# Designing a nanobody against the HscB J domain

The target is the J domain of the co-chaperone protein HscB homolog from Chromobacterium violaceum.

Target sequence: DFFSLFGLPRRFAIDAAGLDAAWRAAAAQVHPDRYAASSDADKRSALMLATRVNEGYQTLKSPLNRARYLLQL

Starting nanobody, numbered sequentially along the chain: QVQLVESGGGLVQAGGSLRLSCAASGYTSSISEMGWYRQAPGKERELVAGIMIRFGLRYYADSVKGRFTISRDNAKNTVYLQMNSLKPEDTAVYYCAAELESSSSTKYWGQGTQVTVSS

A model of the two together, with the target as the first chain:
């Protein structure tokens, strides 16, 4: 889930600075520039993960979206 | 606080193959990526291949694309470098490296293993 994606506990109260730091680290790790000489499969995976990382960040950074997401778990 | 032990180097003829191993111990839960660098005499140490532990994404230097494959055994904190179609220019000391999480640029290095490719 998005909490585990950022190494955060699954709860409403989270460390906002910790989320930002985890998001920046994940975004750097999946950045397409790193995989220019990789297989097509790894390039596709990096793009898909970049989208997922962005989606997770937008969901968890908003208290409303975070609460809605927790109810769906 | 991370220890890295390489193995698998040796002498091989051009066109041959070798498989390097790197076992990590110590504070391995904080490792964000592991990989291989190499250094030929009189040259700078250069990236060969790496793997992002968390996402399993693999990256390579252009010079080894299609010939080398990095892989990881999650249960043993071990990464492997399968080197195929070896060329004399692949001759170097190969170093395992591990980076810790986040924005840290701190790398831990193994002692290195010699790979020699004869023509």
């Amino acid at each position: 889930d998005f909490f585990s994606l950022f190494g955060l506990p699954r709860r409403f109260a989270i460390d906002a600075a910790g989320l930002d730091a985890a998001w920046r680290a994940a975004a750097a790790q999946v950045h397409p520039d790193r995989y220019a000489a990789s297989s097509d499969a790894d390039k596709r995976s990096a793009l898909m993960l970049a989208t997922r990382v962005n989606e997770g960040y937008q969901t968890l950074k908003s208290p409303l979206n975070r609460a809605r997401y927790l109810l769906q778990l | 606080q991370v220890q890295l032990v390489e193995s698998g180097g040796g002498l091989v003829q051009a066109g041959g193959s070798l498989r390097l191993s790197c076992a990590a111990s110590g504070y391995t839960s904080s490792i964000s990526e592991m990989g291989w660098y190499r250094q030929a005499p009189g040259k700078e140490r250069e990236l060969v291949a790496g793997i992002m532990i968390r996402f399993g994404l693999r990256y390579y230097a252009d010079s080894v694309k299609g010939r080398f494959t990095i892989s990881r055994d999650n249960a043993k904190n071990t990464v492997y470098l399968q080197m195929n179609s070896l060329k004399p220019e692949d001759t170097a000391v190969y170093y395992c490296a591990a980076e810790l999480e986040s924005s840290s640029s701190t790398k831990y290095w193994g002692q290195g293993t010699q790979v020699t490719v004869s023509s």

All structures and effects described here come from computational prediction, not measurement, and real binding may differ.

## Candidate 1

If we change the binder's Arg54 to Met, is its predicted hold on the target any different? Yes, it is far weaker.

In the parent (the best design so far), this CDR2 arginine rests against the target's Leu5 and hydrogen-bonds to its backbone. Methionine's side chain cannot donate that bond, and no reliable binding arrangement emerges.

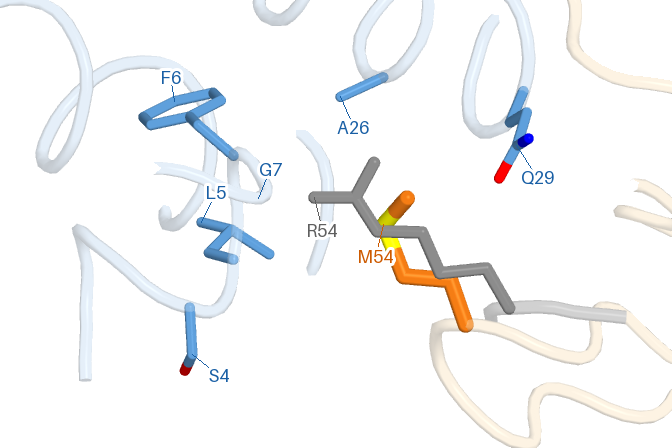
Arg54 to Met near the target's Ser4, Leu5 and Phe6, with the old side chain gray, the new one orange and target residues blue. Throughout, dashed lines are the polar contacts of just the one model drawn; the text goes by what most predictions agree on, which may be fewer bonds.

## Candidate 2

Is the target predicted to be bound less tightly after Phe55 to Val? Yes, much less tightly.

This CDR2 ring lies against the target's Leu5, Ala26, Gln29, Val30 and Leu49. Valine is probably too short to span that largely hydrophobic patch, and the binder's placement becomes uncertain.

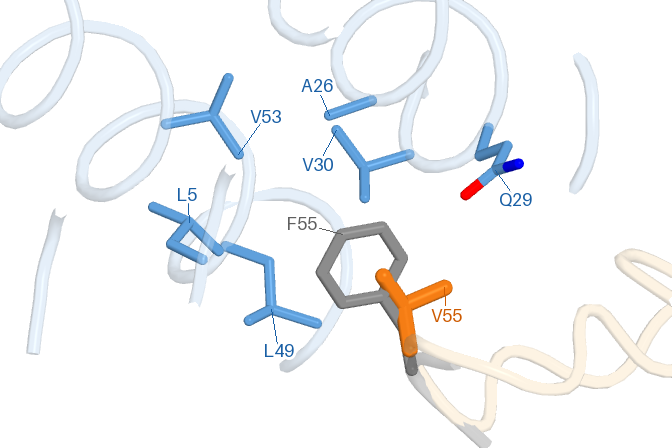
Phe55 to Val, overlaid on the parent's pose, near the target's Leu5, Val30 and Leu49.

## Candidate 3

Might Met52 to Leu together with Ser103 to Arg be expected to bind more poorly? No, it should bind better, and both replacements carry forward.

In CDR2, Met52 touches the target's Gln29 and Arg34, while leucine touches only Gln29. The binder's Tyr59 now meets Arg34 and hydrogen-bonds to it, although Phe55 loses contact with the target's Gln29, and Leu57 with its Val30. Position 103, in CDR3, makes no lasting contact either way. Neither replacement can be credited alone.

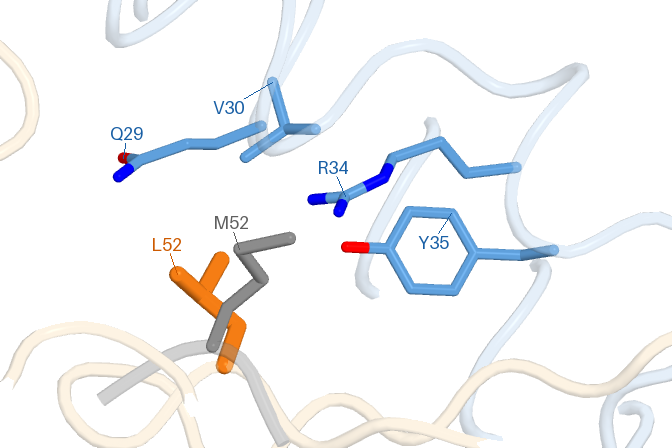
Met52 to Leu beside the target's Gln29 and Arg34.

## Candidate 4

If we try Arg54 to Met in this new parent, does the predicted hold change? Yes, it weakens greatly.

Here arginine hydrogen-bonds to the target's backbone at both Ser4 and Leu5. Methionine again leaves no dependable pose, suggesting that these polar contacts help anchor the loop.

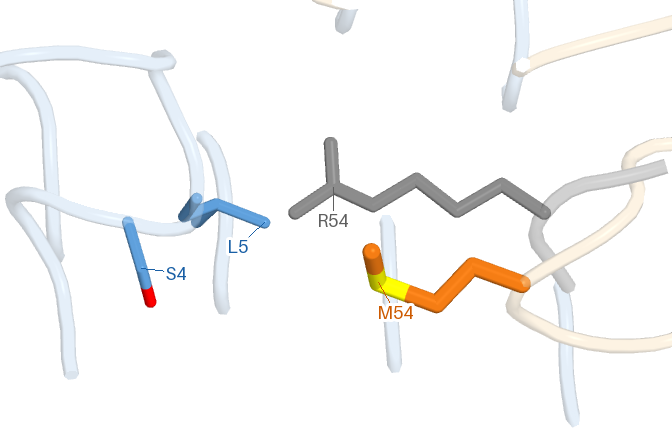
Arg54 to Met beside the target's Ser4 and Leu5.

## Candidate 5

Will modelled binding be looser after Leu52 to Asn? No, it is tighter, and this candidate becomes the parent.

Leucine merely touches the target's Gln29, whereas asparagine hydrogen-bonds to it. The binder's Phe55 regains the target's Gln29 and Leu57 regains its Val30, though Arg54 loses the bond to its Ser4. A compact amide seems well matched to this polar neighbor.

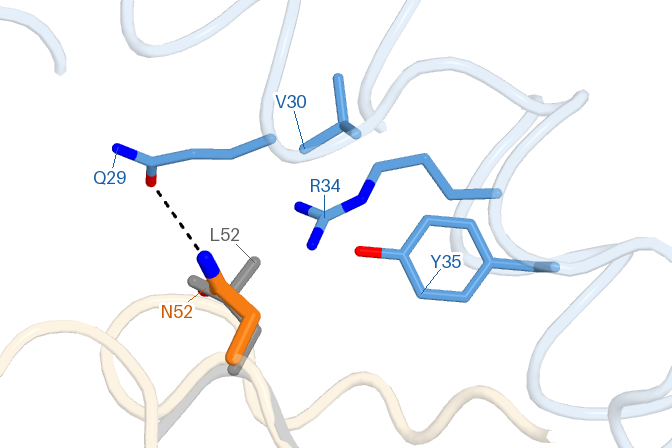
Leu52 to Asn near the target's Gln29, Val30 and Arg34.

## Candidate 6

Should we expect poorer binding from Glu33 to Leu? Yes, far poorer.

This CDR1 glutamate forms a salt bridge with the target's Arg34. Uncharged leucine cannot, which probably explains why no convincing complex is found.

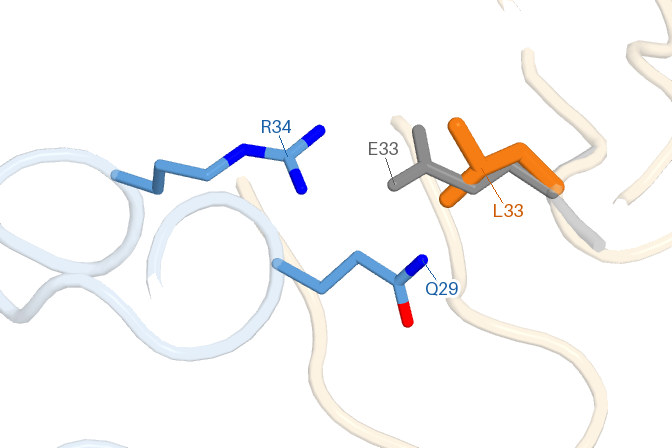
Leu replacing Glu33, overlaid on the parent's pose, near the target's Gln29 and Arg34.

## Candidate 7

If we swap Gly56 to Asp, does the binder's computed grip differ? Yes, it holds on better, and Asp56 is kept.

Both residues only graze the target's Asp42 from CDR2, so the contacts do not explain the gain.

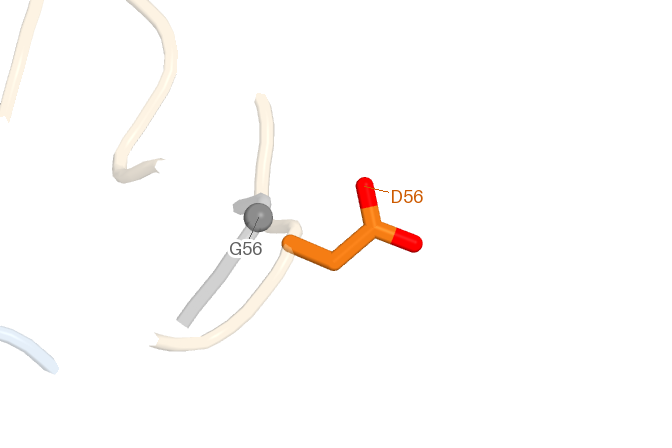
Gly56 to Asp, with no target residue close enough to be drawn.

## Candidate 8

Does Arg58 to Ser loosen predicted binding? Yes, greatly.

This CDR2 arginine forms a salt bridge with the target's Asp42, plus backbone hydrogen bonds with Ser38 and Asp42. With serine the pose is unresolved, plausibly because it lacks both the charge and the reach.

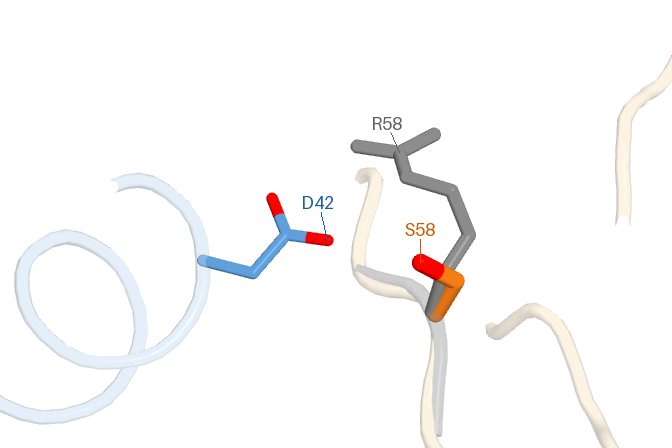
Arg58 to Ser, overlaid on the parent's pose, beside the target's Asp42.

## Candidate 9

Might Leu57 to Phe be expected to bind more poorly? Yes, much poorer binding is expected.

This CDR2 leucine nestles among the target's Val30, Tyr35, Asp42, Ser45, Ala46 and Leu49. Phenylalanine keeps all but Val30, yet the binder shifts. Its Phe55 leaves the target's Gln29, and its Arg58 loses the backbone hydrogen bonds. New contacts, from framework Leu47 to the target's Ala37 and Ser38 and from Arg54 to the target's Ala26, evidently do not compensate. The ring seems too bulky.

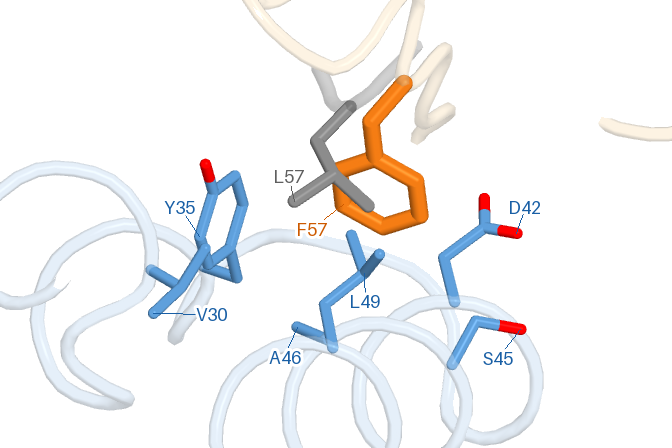
Leu57 to Phe among the target's Val30, Tyr35, Ala46 and Leu49.

## Candidate 10

If we combine Asp56 to Tyr with Leu57 to Asp, is the predicted hold any different? Yes, it is far weaker.

Asp56 only brushes the target's Asp42, while Leu57 fills a largely nonpolar site that includes Asp42. No trustworthy pose remains. Burying a negative charge beside another is a likely cause, but the tyrosine may contribute.

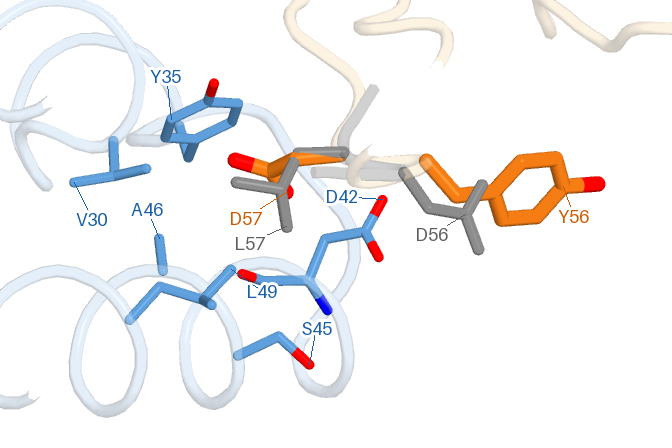
Asp56 to Tyr and Leu57 to Asp, overlaid on the parent's pose, near the target's Tyr35, Asp42 and Leu49.

## Candidate 11

Is the target predicted to be held less tightly after Arg54 to Lys plus Phe55 to Ile? Yes, much less tightly.

The binder has no clear placement. Lysine keeps the charge but may miss arginine's bond to the target's Leu5 backbone, and isoleucine may cover less of the patch under the ring. Either or both could be responsible.

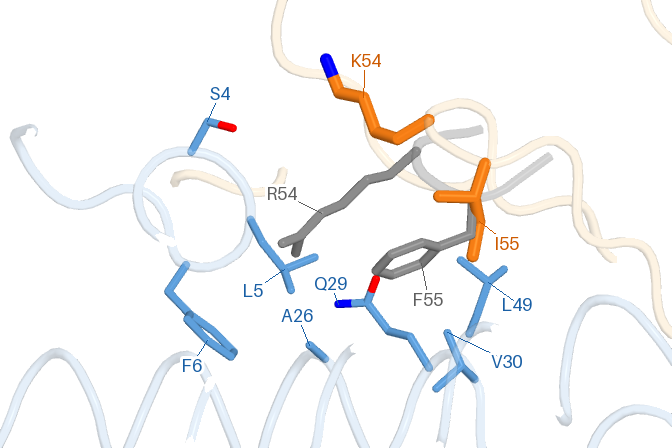
Arg54 to Lys and Phe55 to Ile, overlaid on the parent's pose, near the target's Leu5, Val30 and Leu49.

## Candidate 12

Would Arg58 to Pro be expected to bind more poorly? Yes, far more poorly.

Proline keeps the backbone bond with the target's Ser38 and touches Asp42, but loses both the salt bridge and the backbone bond with Asp42. The binder's Leu57 also leaves the target's Val30 and Ser45. As with serine, the missing charge probably matters, and proline also lacks a backbone NH.

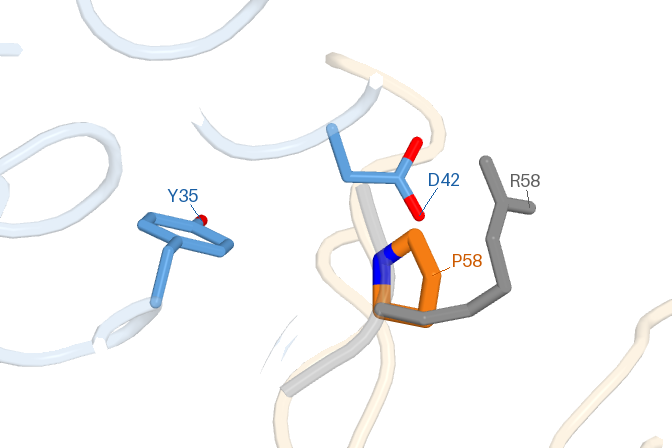
Arg58 to Pro near the target's Tyr35 and Asp42.

## Candidate 13

If we change Asn52 to Tyr, does the modelled grip differ? Yes, it is far weaker.

Asparagine hydrogen-bonds to the target's Gln29, whereas tyrosine yields no credible pose. Methionine and leucine both fit without that bond, so the ring's bulk is the likelier problem.

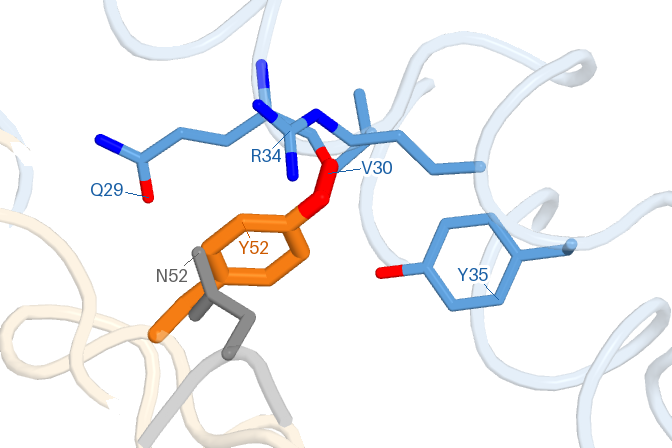
Asn52 to Tyr near the target's Gln29 and Arg34.

## Candidate 14

Will predicted binding be looser after Glu33 to Tyr? Yes, much looser.

Tyrosine can hydrogen-bond but cannot replace the salt bridge to the target's Arg34, and the complex is left ill-defined. Together with the leucine result, this points to a need for negative charge.

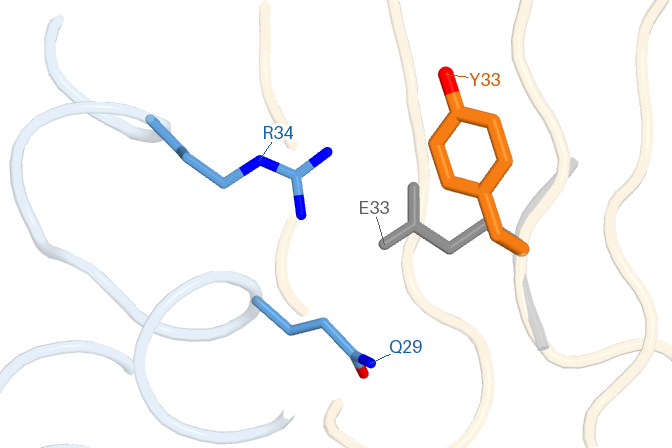
Glu33 to Tyr, overlaid on the parent's pose, near the target's Gln29 and Arg34.

## Candidate 15

Might Phe55 to Arg with Tyr59 to Glu be expected to bind more poorly? Yes, it should bind far worse.

Phe55 covers the hydrophobic patch around the target's Val30, while Tyr59, also in CDR2, lies against the target's Arg34 and Tyr35 and hydrogen-bonds to Arg34. With both rings replaced by charges, no pose is convincing. Lost packing is a plausible reason, though the two effects cannot be separated.

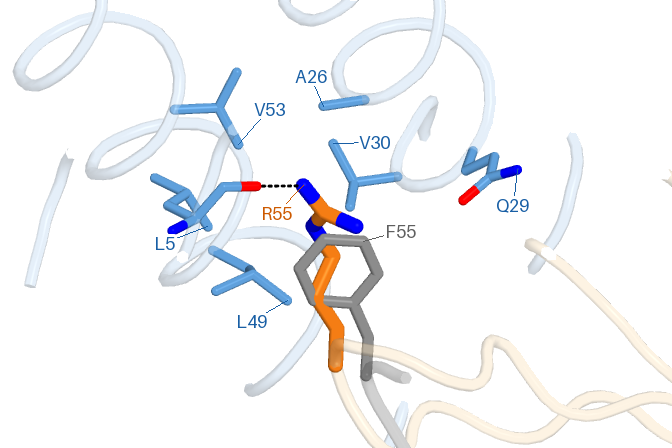
Phe55 to Arg near the target's Leu5, Val30 and Leu49.

## Candidate 16

If we swap in Tyr59 to Pro, does the predicted hold change? Yes, it weakens greatly.

Proline still touches the target's Tyr35 but loses the packing and hydrogen bond with Arg34, and the binder shifts. Its backbone constraint may also disturb CDR2.

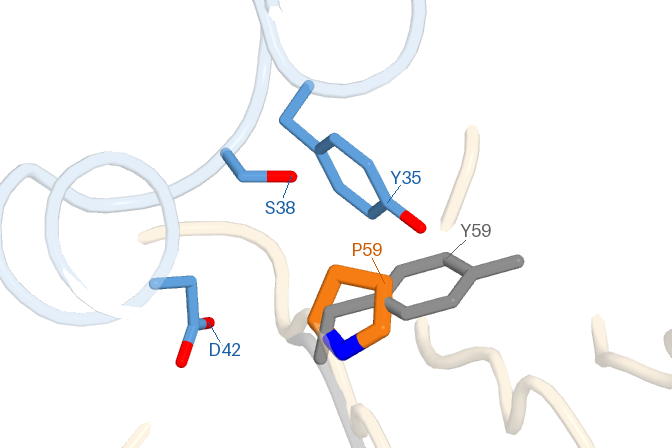
Tyr59 to Pro, with the parent overlaid on the new pose, near the target's Tyr35, Ser38 and Asp42.

## The resulting design

The best design is candidate 7, which differs from the start by Met52 to Asn, Gly56 to Asp and Ser103 to Arg. It is predicted to bind far better than the start, with moderate confidence in the modelled interface.

Final sequence: QVQLVESGGGLVQAGGSLRLSCAASGYTSSISEMGWYRQAPGKERELVAGINIRFDLRYYADSVKGRFTISRDNAKNTVYLQMNSLKPEDTAVYYCAAELESRSSTKYWGQGTQVTVSS

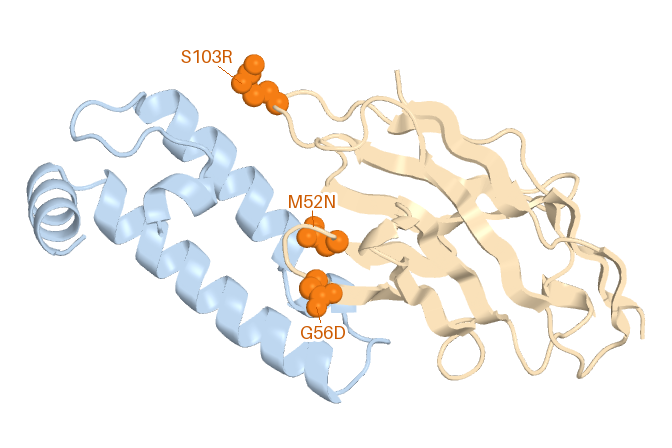
The final complex, with the target pale blue, the binder pale orange and the changed side chains as orange spheres.

## What the predictions favor

CDR2 carries most of the interface. The predictions favor an aromatic Phe55 over the target's Leu5, Val30 and Leu49, and a medium-sized aliphatic Leu57 between the target's Val30, Tyr35 and Ala46.

Around this core they favor matched polar partners: the binder's Glu33 and Tyr59 with the target's Arg34, Asn52 with its Gln29, Arg54 with its Leu5 backbone, and Arg58 with its Asp42. Asp56 is favored for unclear reasons, and Arg103 is never tested alone.

They argue against removing either salt bridge, putting methionine at 54, shrinking Phe55, placing aromatic rings at 52 or 57, and introducing proline at 58 or 59. Charges at 55 or 57 also look unfavorable, though they appear only in paired replacements.